# Mutations in a nanobody against Escherichia coli ribonuclease HII

A lone tryptophan lay on a strand at one edge of a largely helical site on Escherichia coli ribonuclease HII, an enzyme that cleaves RNA in RNA–DNA hybrids. The binder was a 122-residue nanobody. All structures and binding effects described here were computed, not measured.

Target sequence: MIEFVYPHTHLVAGVDEVGRGPLVGAVVTAAVILDPARPIAGLNDSKKLSEKRRLALCEEIKEKALSWSLGRAEPYEIDELNILHATMLAMQRAVAGLHIAPEYVLIDGNRCPKLPMPSMAVVKGDSRVPEISAASILAKVTRDAEMAALDIVFPQYGFAQHKGYPTAFHLEKLAEYGATEHHRRSFGPVKRALGLAS

Starting nanobody: QVQLQESGGGLVQPGGSLTLSCAASGYTEGVIGRGWFRQAPGKENEGVAAIATYFGGTTYADSVKGRFTISRDNAKDTVYLRMNSLKPEDTAIYYCASKLGGSDRDDGFDYWGQGTQVTVSS

This is the structural model for those sequences.
Amino acid sequence: MIEFVYPHTHLVAGVDEVGRGPLVGAVVTAAVILDPARPIAGLNDSKKLSEKRRLALCEEIKEKALSWSLGRAEPYEIDELNILHATMLAMQRAVAGLHIAPEYVLIDGNRCPKLPMPSMAVVKGDSRVPEISAASILAKVTRDAEMAALDIVFPQYGFAQHKGYPTAFHLEKLAEYGATEHHRRSFGPVKRALGLAS
Amino acid sequence: QVQLQESGGGLVQPGGSLTLSCAASGYTEGVIGRGWFRQAPGKENEGVAAIATYFGGTTYADSVKGRFTISRDNAKDTVYLRMNSLKPEDTAIYYCASKLGGSDRDDGFDYWGQGTQVTVSS
Repeated sequence: MIEFVYPHTHLVAGVDEVGRGPLVGAVVTAAVILDPARPIAGLNDSKKLSEKRRLALCEEIKEKALSWSLGRAEPYEIDELNILHATMLAMQRAVAGLHIAPEYVLIDGNRCPKLPMPSMAVVKGDSRVPEISAASILAKVTRDAEMAALDIVFPQYGFAQHKGYPTAFHLEKLAEYGATEHHRRSFGPVKRALGLAS
Repeated sequence: QVQLQESGGGLVQPGGSLTLSCAASGYTEGVIGRGWFRQAPGKENEGVAAIATYFGGTTYADSVKGRFTISRDNAKDTVYLRMNSLKPEDTAIYYCASKLGGSDRDDGFDYWGQGTQVTVSS
């Protein structure tokens, strides 16, 4: 196993995404530059956070970070580009939205988007790099809120509960009611439901 | 608990405009989504518009797209529904709704206000 070595610069951004697997909604990304003078406890435990704890950390990150930004790629962009490239685009948007330009960018996973500054992919970075952990929290809270909003307008699909993932309930409701404009029409289960709904 | 208070309803002629407001109070830190649904006489509830708390993504029912705009003012904990080009079929009681998150309420409680009447008639 190769040890991750943190870069020797002051302005490091962490980037993560949420929502590659769901059948509906955007893929959401976040970029975060933390402030060493204003440390945030508990970022290392991000995988096992309760929803209440995650919401509290989200507010703390927004207050204490040197800079943060959100990015997204819409269902139509996912359909045109595919999920991999749409995720890369959303990550570029998150980094571009930072008010402070980072000197180095650490990306969760095994692939980097094309960026104008040095970057490195960090496998399981959301548990190993505080900046990536913070980005993971922002992206998760943001996307969950979008699913809650969709659930208000389209209550029959259960979006607030399953977050758009292809559960048995979601697939059943796709068959019964068809796809919304927010569904990712290029994803297999959605294509099948569109054929069945017709 | 989250308390919701709607205002801004009334009687308006077809083609007119109204803006509804929904002020939230109480435990608002746990709210992750806010929006509006309506109930017309003899009809089931219809979701109208919603806005996500953090990124501000908006969603609209097809029946209101291009005519209604949802927005929020986080400093006032208030969500607005600006309704333009109103039609008789928009006549309904409009309810503001909130979606909660958090471990204390992980079953995703929904809260509604008491509703505000919108009547569109010539």

Numbering runs sequentially along each chain and follows no antibody scheme. Mutations always refer to the binder. Each variant was made from, and compared with, the best design so far, called the template.

## K99F

The binder bearing K99F was predicted to engage the target less tightly than the template did. In CDR3, K99 had rested against target A148 and formed a salt bridge with D151. The variant could not be placed reliably, but phenylalanine cannot pair with a carboxylate, which probably explains the loss.

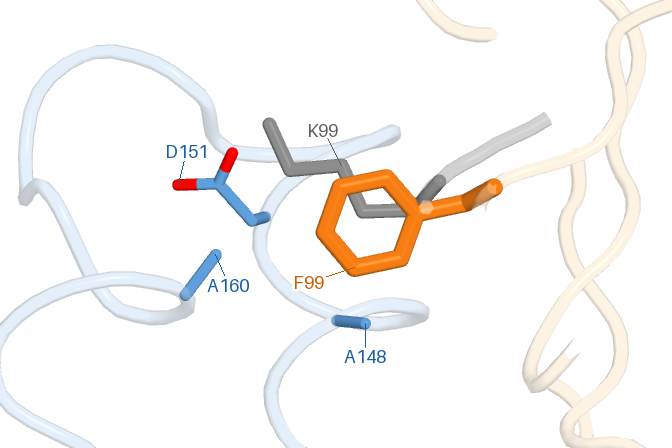
K99F near target A148, D151 and A160, with the old side chain gray, the new one orange and target residues blue. Dashes in these pictures mark polar contacts in a single prediction; the text follows the consensus of the predictions, so the two can differ.

## G57D

The G57D variant's predicted binding fell far short of the template's. G57, in CDR2, had no persistent target contact, and the variant gave no dependable pose. The contacts offered no explanation, although aspartate adds charge and restricts a backbone that glycine leaves flexible.

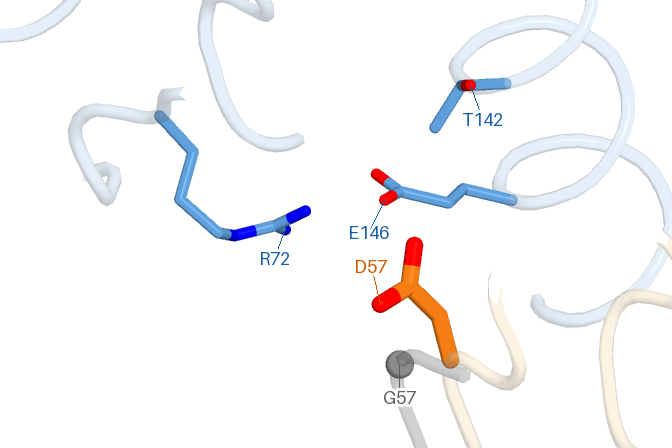
G57D with target R72, T142 and E146.

## I51M

The I51M change was predicted to hurt. This CDR2 isoleucine only grazed target A149, and the variant's placement was uncertain. So marginal a contact suggests an indirect cause, perhaps that the branched side chain supported the loop better than flexible methionine.

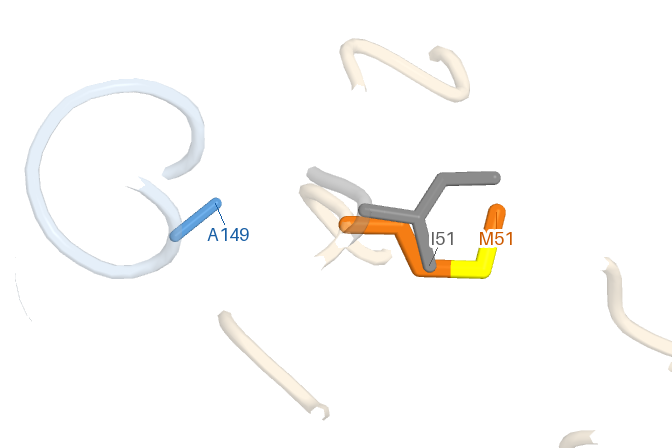
I51M beside target A149.

## F55Q

Computed binding strength for the F55Q variant was far lower than for the template. The CDR2 phenylalanine had lain against target L70, R72 and T142. No reliable pose emerged with glutamine, whose polar amide was presumably a poor substitute for a broad hydrophobic ring.

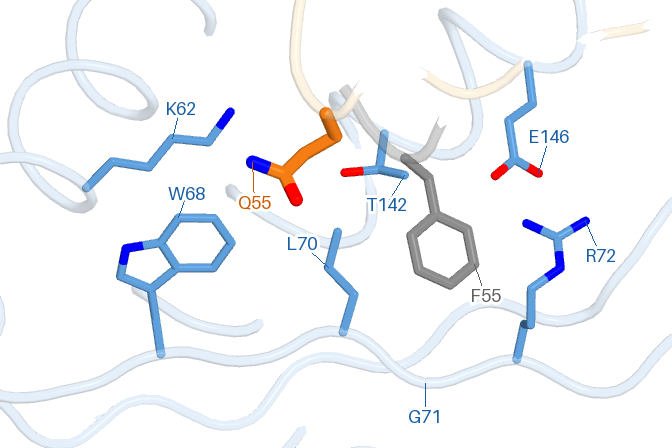
F55Q with target residues including L70, R72 and T142.

## F55T

With F55T in place, predicted binding fell sharply. The variant again lacked a trustworthy pose. Threonine is short and partly polar, and probably could not span the target surface from L70 to T142 as the ring had.

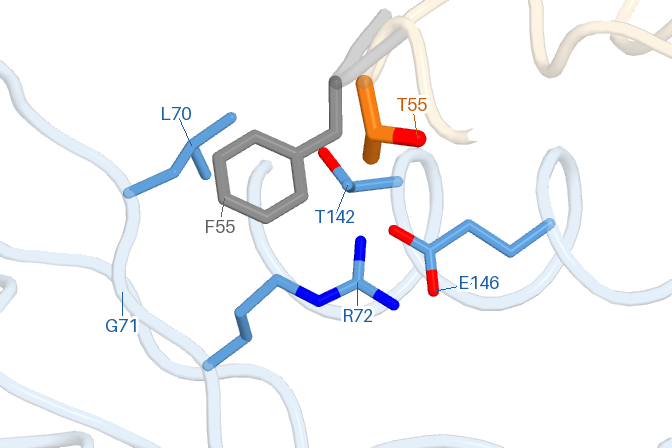
F55T laid onto the earlier design's pose, near target L70, R72 and T142.

## Y54V

The binder bearing Y54V was predicted to engage the target more tightly than the template did. In CDR2, tyrosine had contacted target L55, C58, V141 and T142, whereas valine sat against V141 and A145. Binder F55 gained contact with target C58, and binder T59 lost target H182. The smaller side chain may have let the neighboring ring settle into a better position. Y54V was carried forward.

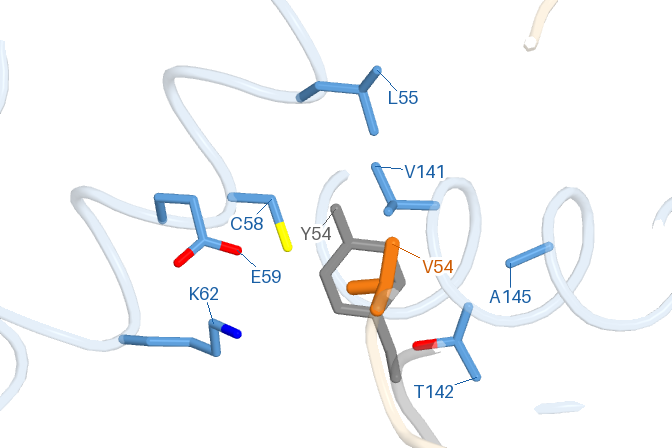
Y54V among target residues including L55, C58, V141 and A145.

## F55Y

The F55Y variant underperformed the new template in predicted binding. Phenylalanine now lay against target C58, K62, W68, L70 and T142. Tyrosine kept L70 and T142 and touched R72, but lost C58, K62 and W68, while binder T59 regained target H182. The hydroxyl apparently displaced the ring, though it cost less than removing the ring had.

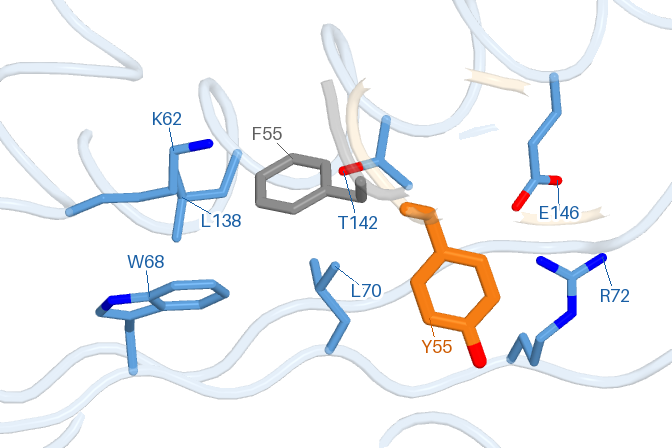
F55Y with target residues including K62, W68, L70 and R72.

## A50F

The A50F change was predicted to hurt badly. This CDR2 alanine had fitted against target A149 and I152, and the variant had no reliable pose. The target helix probably approached too closely to admit a phenyl ring.

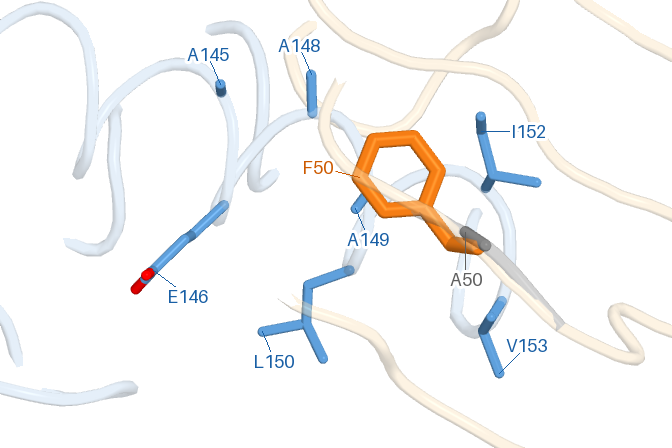
A50F laid onto the earlier design's pose, facing target A149, I152 and their neighbors.

## G35T

Modelled binding strength for the G35T variant was much lower than for the template. G35, in CDR1, had just brushed target I152. The variant's pose was unresolved, but a branched side chain may have crowded the interface or the nanobody's own fold.

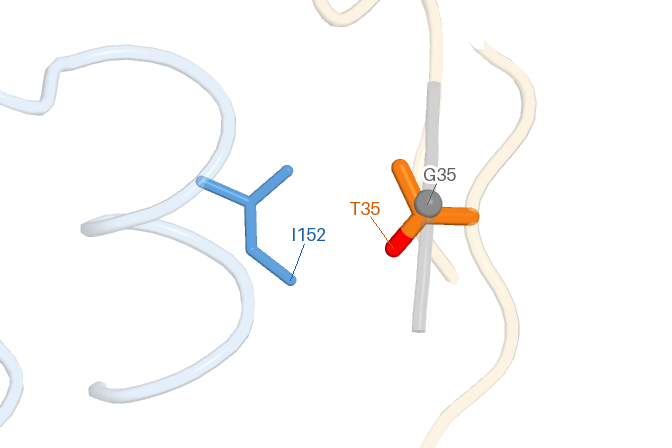
G35T beside target I152.

## A52K

With A52K in place, computed binding dropped steeply. The CDR2 alanine had sat against target A145, and no convincing pose was found with lysine. A long, charged side chain probably could not fit this close nonpolar contact, even with acidic target E146 nearby.

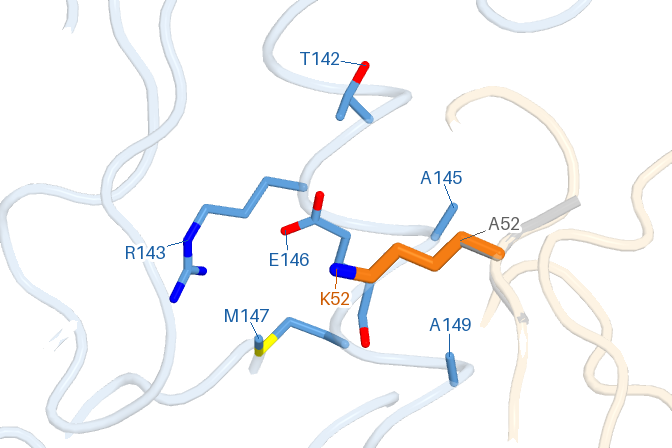
A52K laid onto the earlier design's pose, near target A145, E146 and A149.

## F55T in the Y54V template

The binder bearing F55T was again predicted to engage the target far less tightly than the template did. It gave up the ring that lay against target C58, K62, W68, L70 and T142, and could not be placed with confidence. The ring thus appeared necessary with either tyrosine or valine beside it.

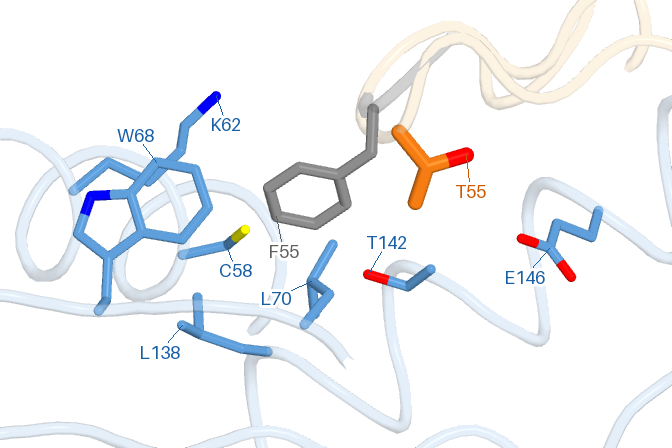
F55T laid onto the earlier design's pose, near target C58, W68, L70 and T142.

## D107V

The D107V variant's predicted binding far outperformed the template's. In CDR3, aspartate had only skimmed target P155, whereas valine packed against target F169. Binder E29 also gained packing and a salt bridge with target K52. Replacing a carboxylate, which is costly to bury, with a hydrophobic group beside an aromatic ring plausibly drove the gain. D107V was carried forward.

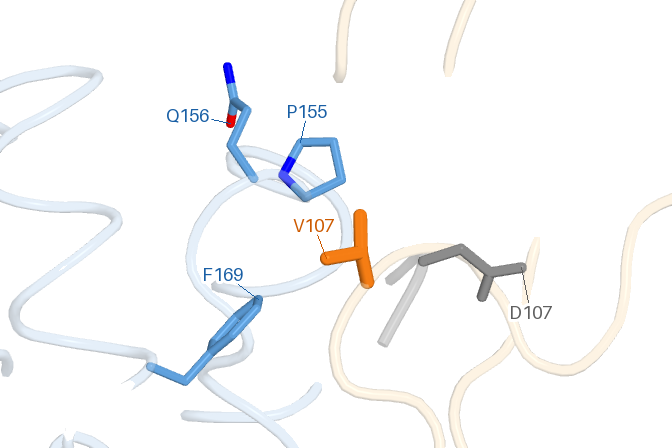
D107V with target P155, Q156 and F169.

## A52S

The A52S change was predicted to hurt. Serine kept alanine's contact with target A145, so the contacts alone did not explain the loss. A hydroxyl may have been unwelcome against that methyl group. Together with the larger penalty for lysine, this suggested a need for a small, nonpolar residue.

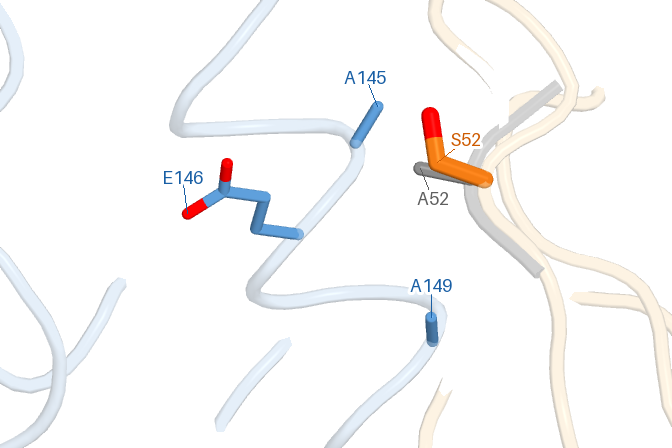
A52S near target A145, E146 and A149.

## D106G

Predicted binding strength for the D106G variant was about level with the template's. The CDR3 aspartate had packed against target F169 and made a backbone-to-backbone hydrogen bond with G158. Glycine only brushed target G158, Q161 and F169, so the stronger contacts apparently added little net benefit. The template was retained.

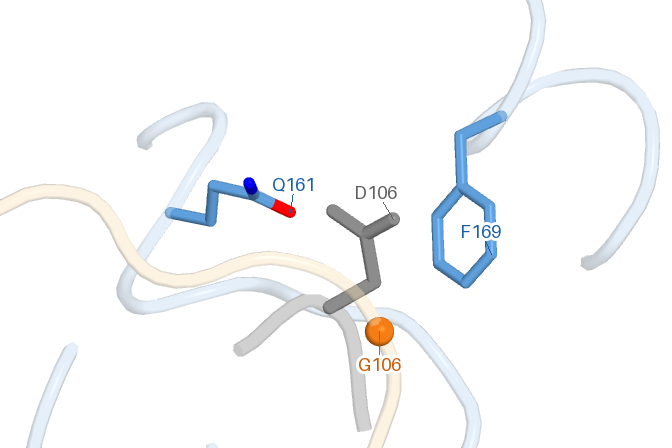
D106G with target Q161 and F169.

## I32L

With I32L in place, predicted binding rose. In CDR1, leucine kept isoleucine's contacts with target L55, D144 and A145 but lost A148. Binder A52 gained target E146 and binder K99 gained target A160, while the bridge from binder E29 to target K52 disappeared. Moving the side chain's branch point may have seated the loops better against the helices. I32L was carried forward.

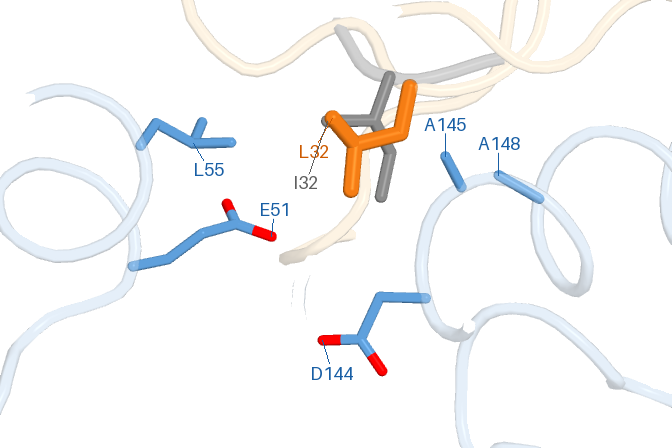
I32L among target E51, L55, D144, A145 and A148.

## Y27A

The binder bearing Y27A was predicted to engage the target about as tightly as the template did. Neither residue made a lasting target contact at this CDR1 position, which probably explains the tolerance. Binder A52 lost its contact with target E146 at no evident cost. The mutation was not kept.

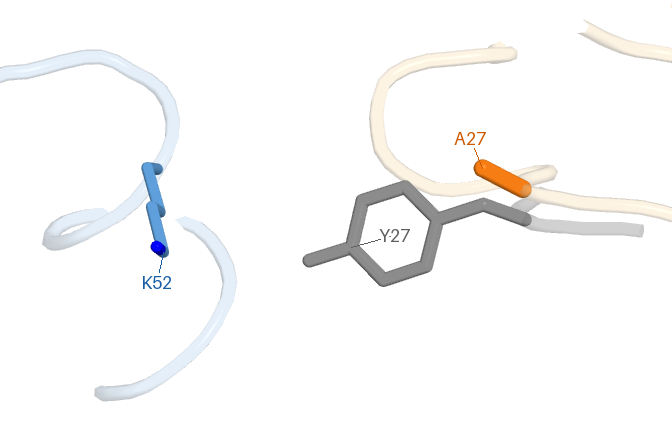
Y27A with target K52.

## A97W

The A97W variant's computed binding was far weaker than the template's. A97, at the base of CDR3, had lightly touched target I152, and the variant yielded no reliable pose. As with bulkier residues at binder positions 35 and 50, crowding near I152 was a likely cause.

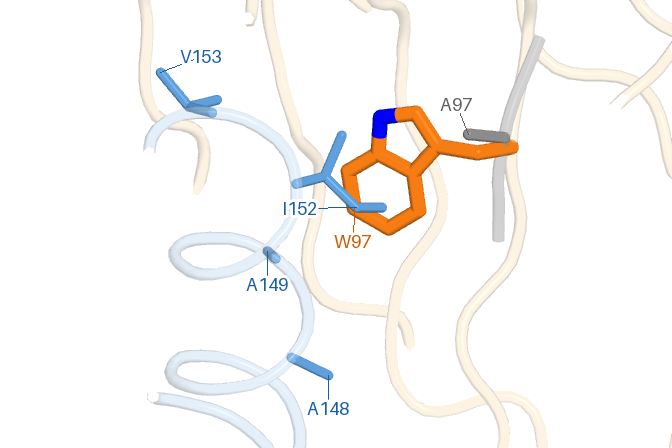
A97W laid onto the earlier design's pose, near target A148, A149, I152 and V153.

## D106G in the I32L template

The D106G change was again predicted to make little difference. Aspartate had packed against target F169, while glycine merely grazed Q161. The side chain appeared dispensable in both backgrounds, perhaps because binder V107 already covered F169. The template was retained.

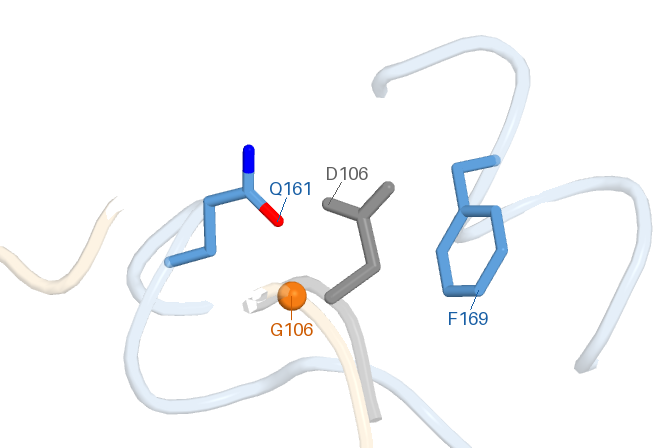
D106G beside target Q161 and F169.

## The final design

The best design combined Y54V, D107V and I32L. It was predicted to bind far better than the starting nanobody, with a confidently modelled interface.

Final sequence: QVQLQESGGGLVQPGGSLTLSCAASGYTEGVLGRGWFRQAPGKENEGVAAIATVFGGTTYADSVKGRFTISRDNAKDTVYLRMNSLKPEDTAIYYCASKLGGSDRDVGFDYWGQGTQVTVSS

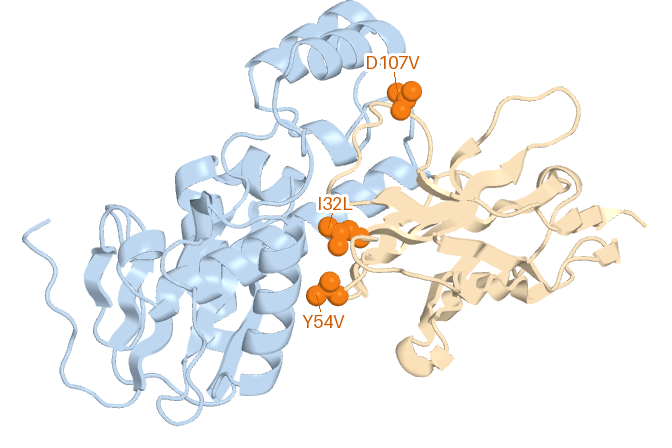
The final complex, with the target pale blue, the binder pale orange and side chains that differ from the start as orange spheres.

## What the predictions favored

The predictions favored hydrophobic side chains sized to each part of the site. Binder position 55 needed phenylalanine against target C58, K62, W68, L70 and T142. Valine suited position 54 against target V141, and leucine suited position 32 against target L55, D144 and A145. The largest predicted gain came from valine at position 107, against target F169.

Where the target helix bearing A145, A149 and I152 approached closely, small residues were preferred: alanine at binder positions 50, 52 and 97, and glycine at 35. Lysine at position 99 supplied a charge partner for target D151. Binder K65 also paired with target E181, and the backbone of binder residues 101 to 103 formed hydrogen bonds with target K163, E51 and Q161, although these positions were not varied.

The changes to avoid were added bulk near target I152, polar groups at binder positions 52 and 55, and loss of the lysine at 99. Binder G57 and I51 were best left in place despite little direct contact, whereas positions 27 and 106 tolerated smaller residues with little change in predicted binding.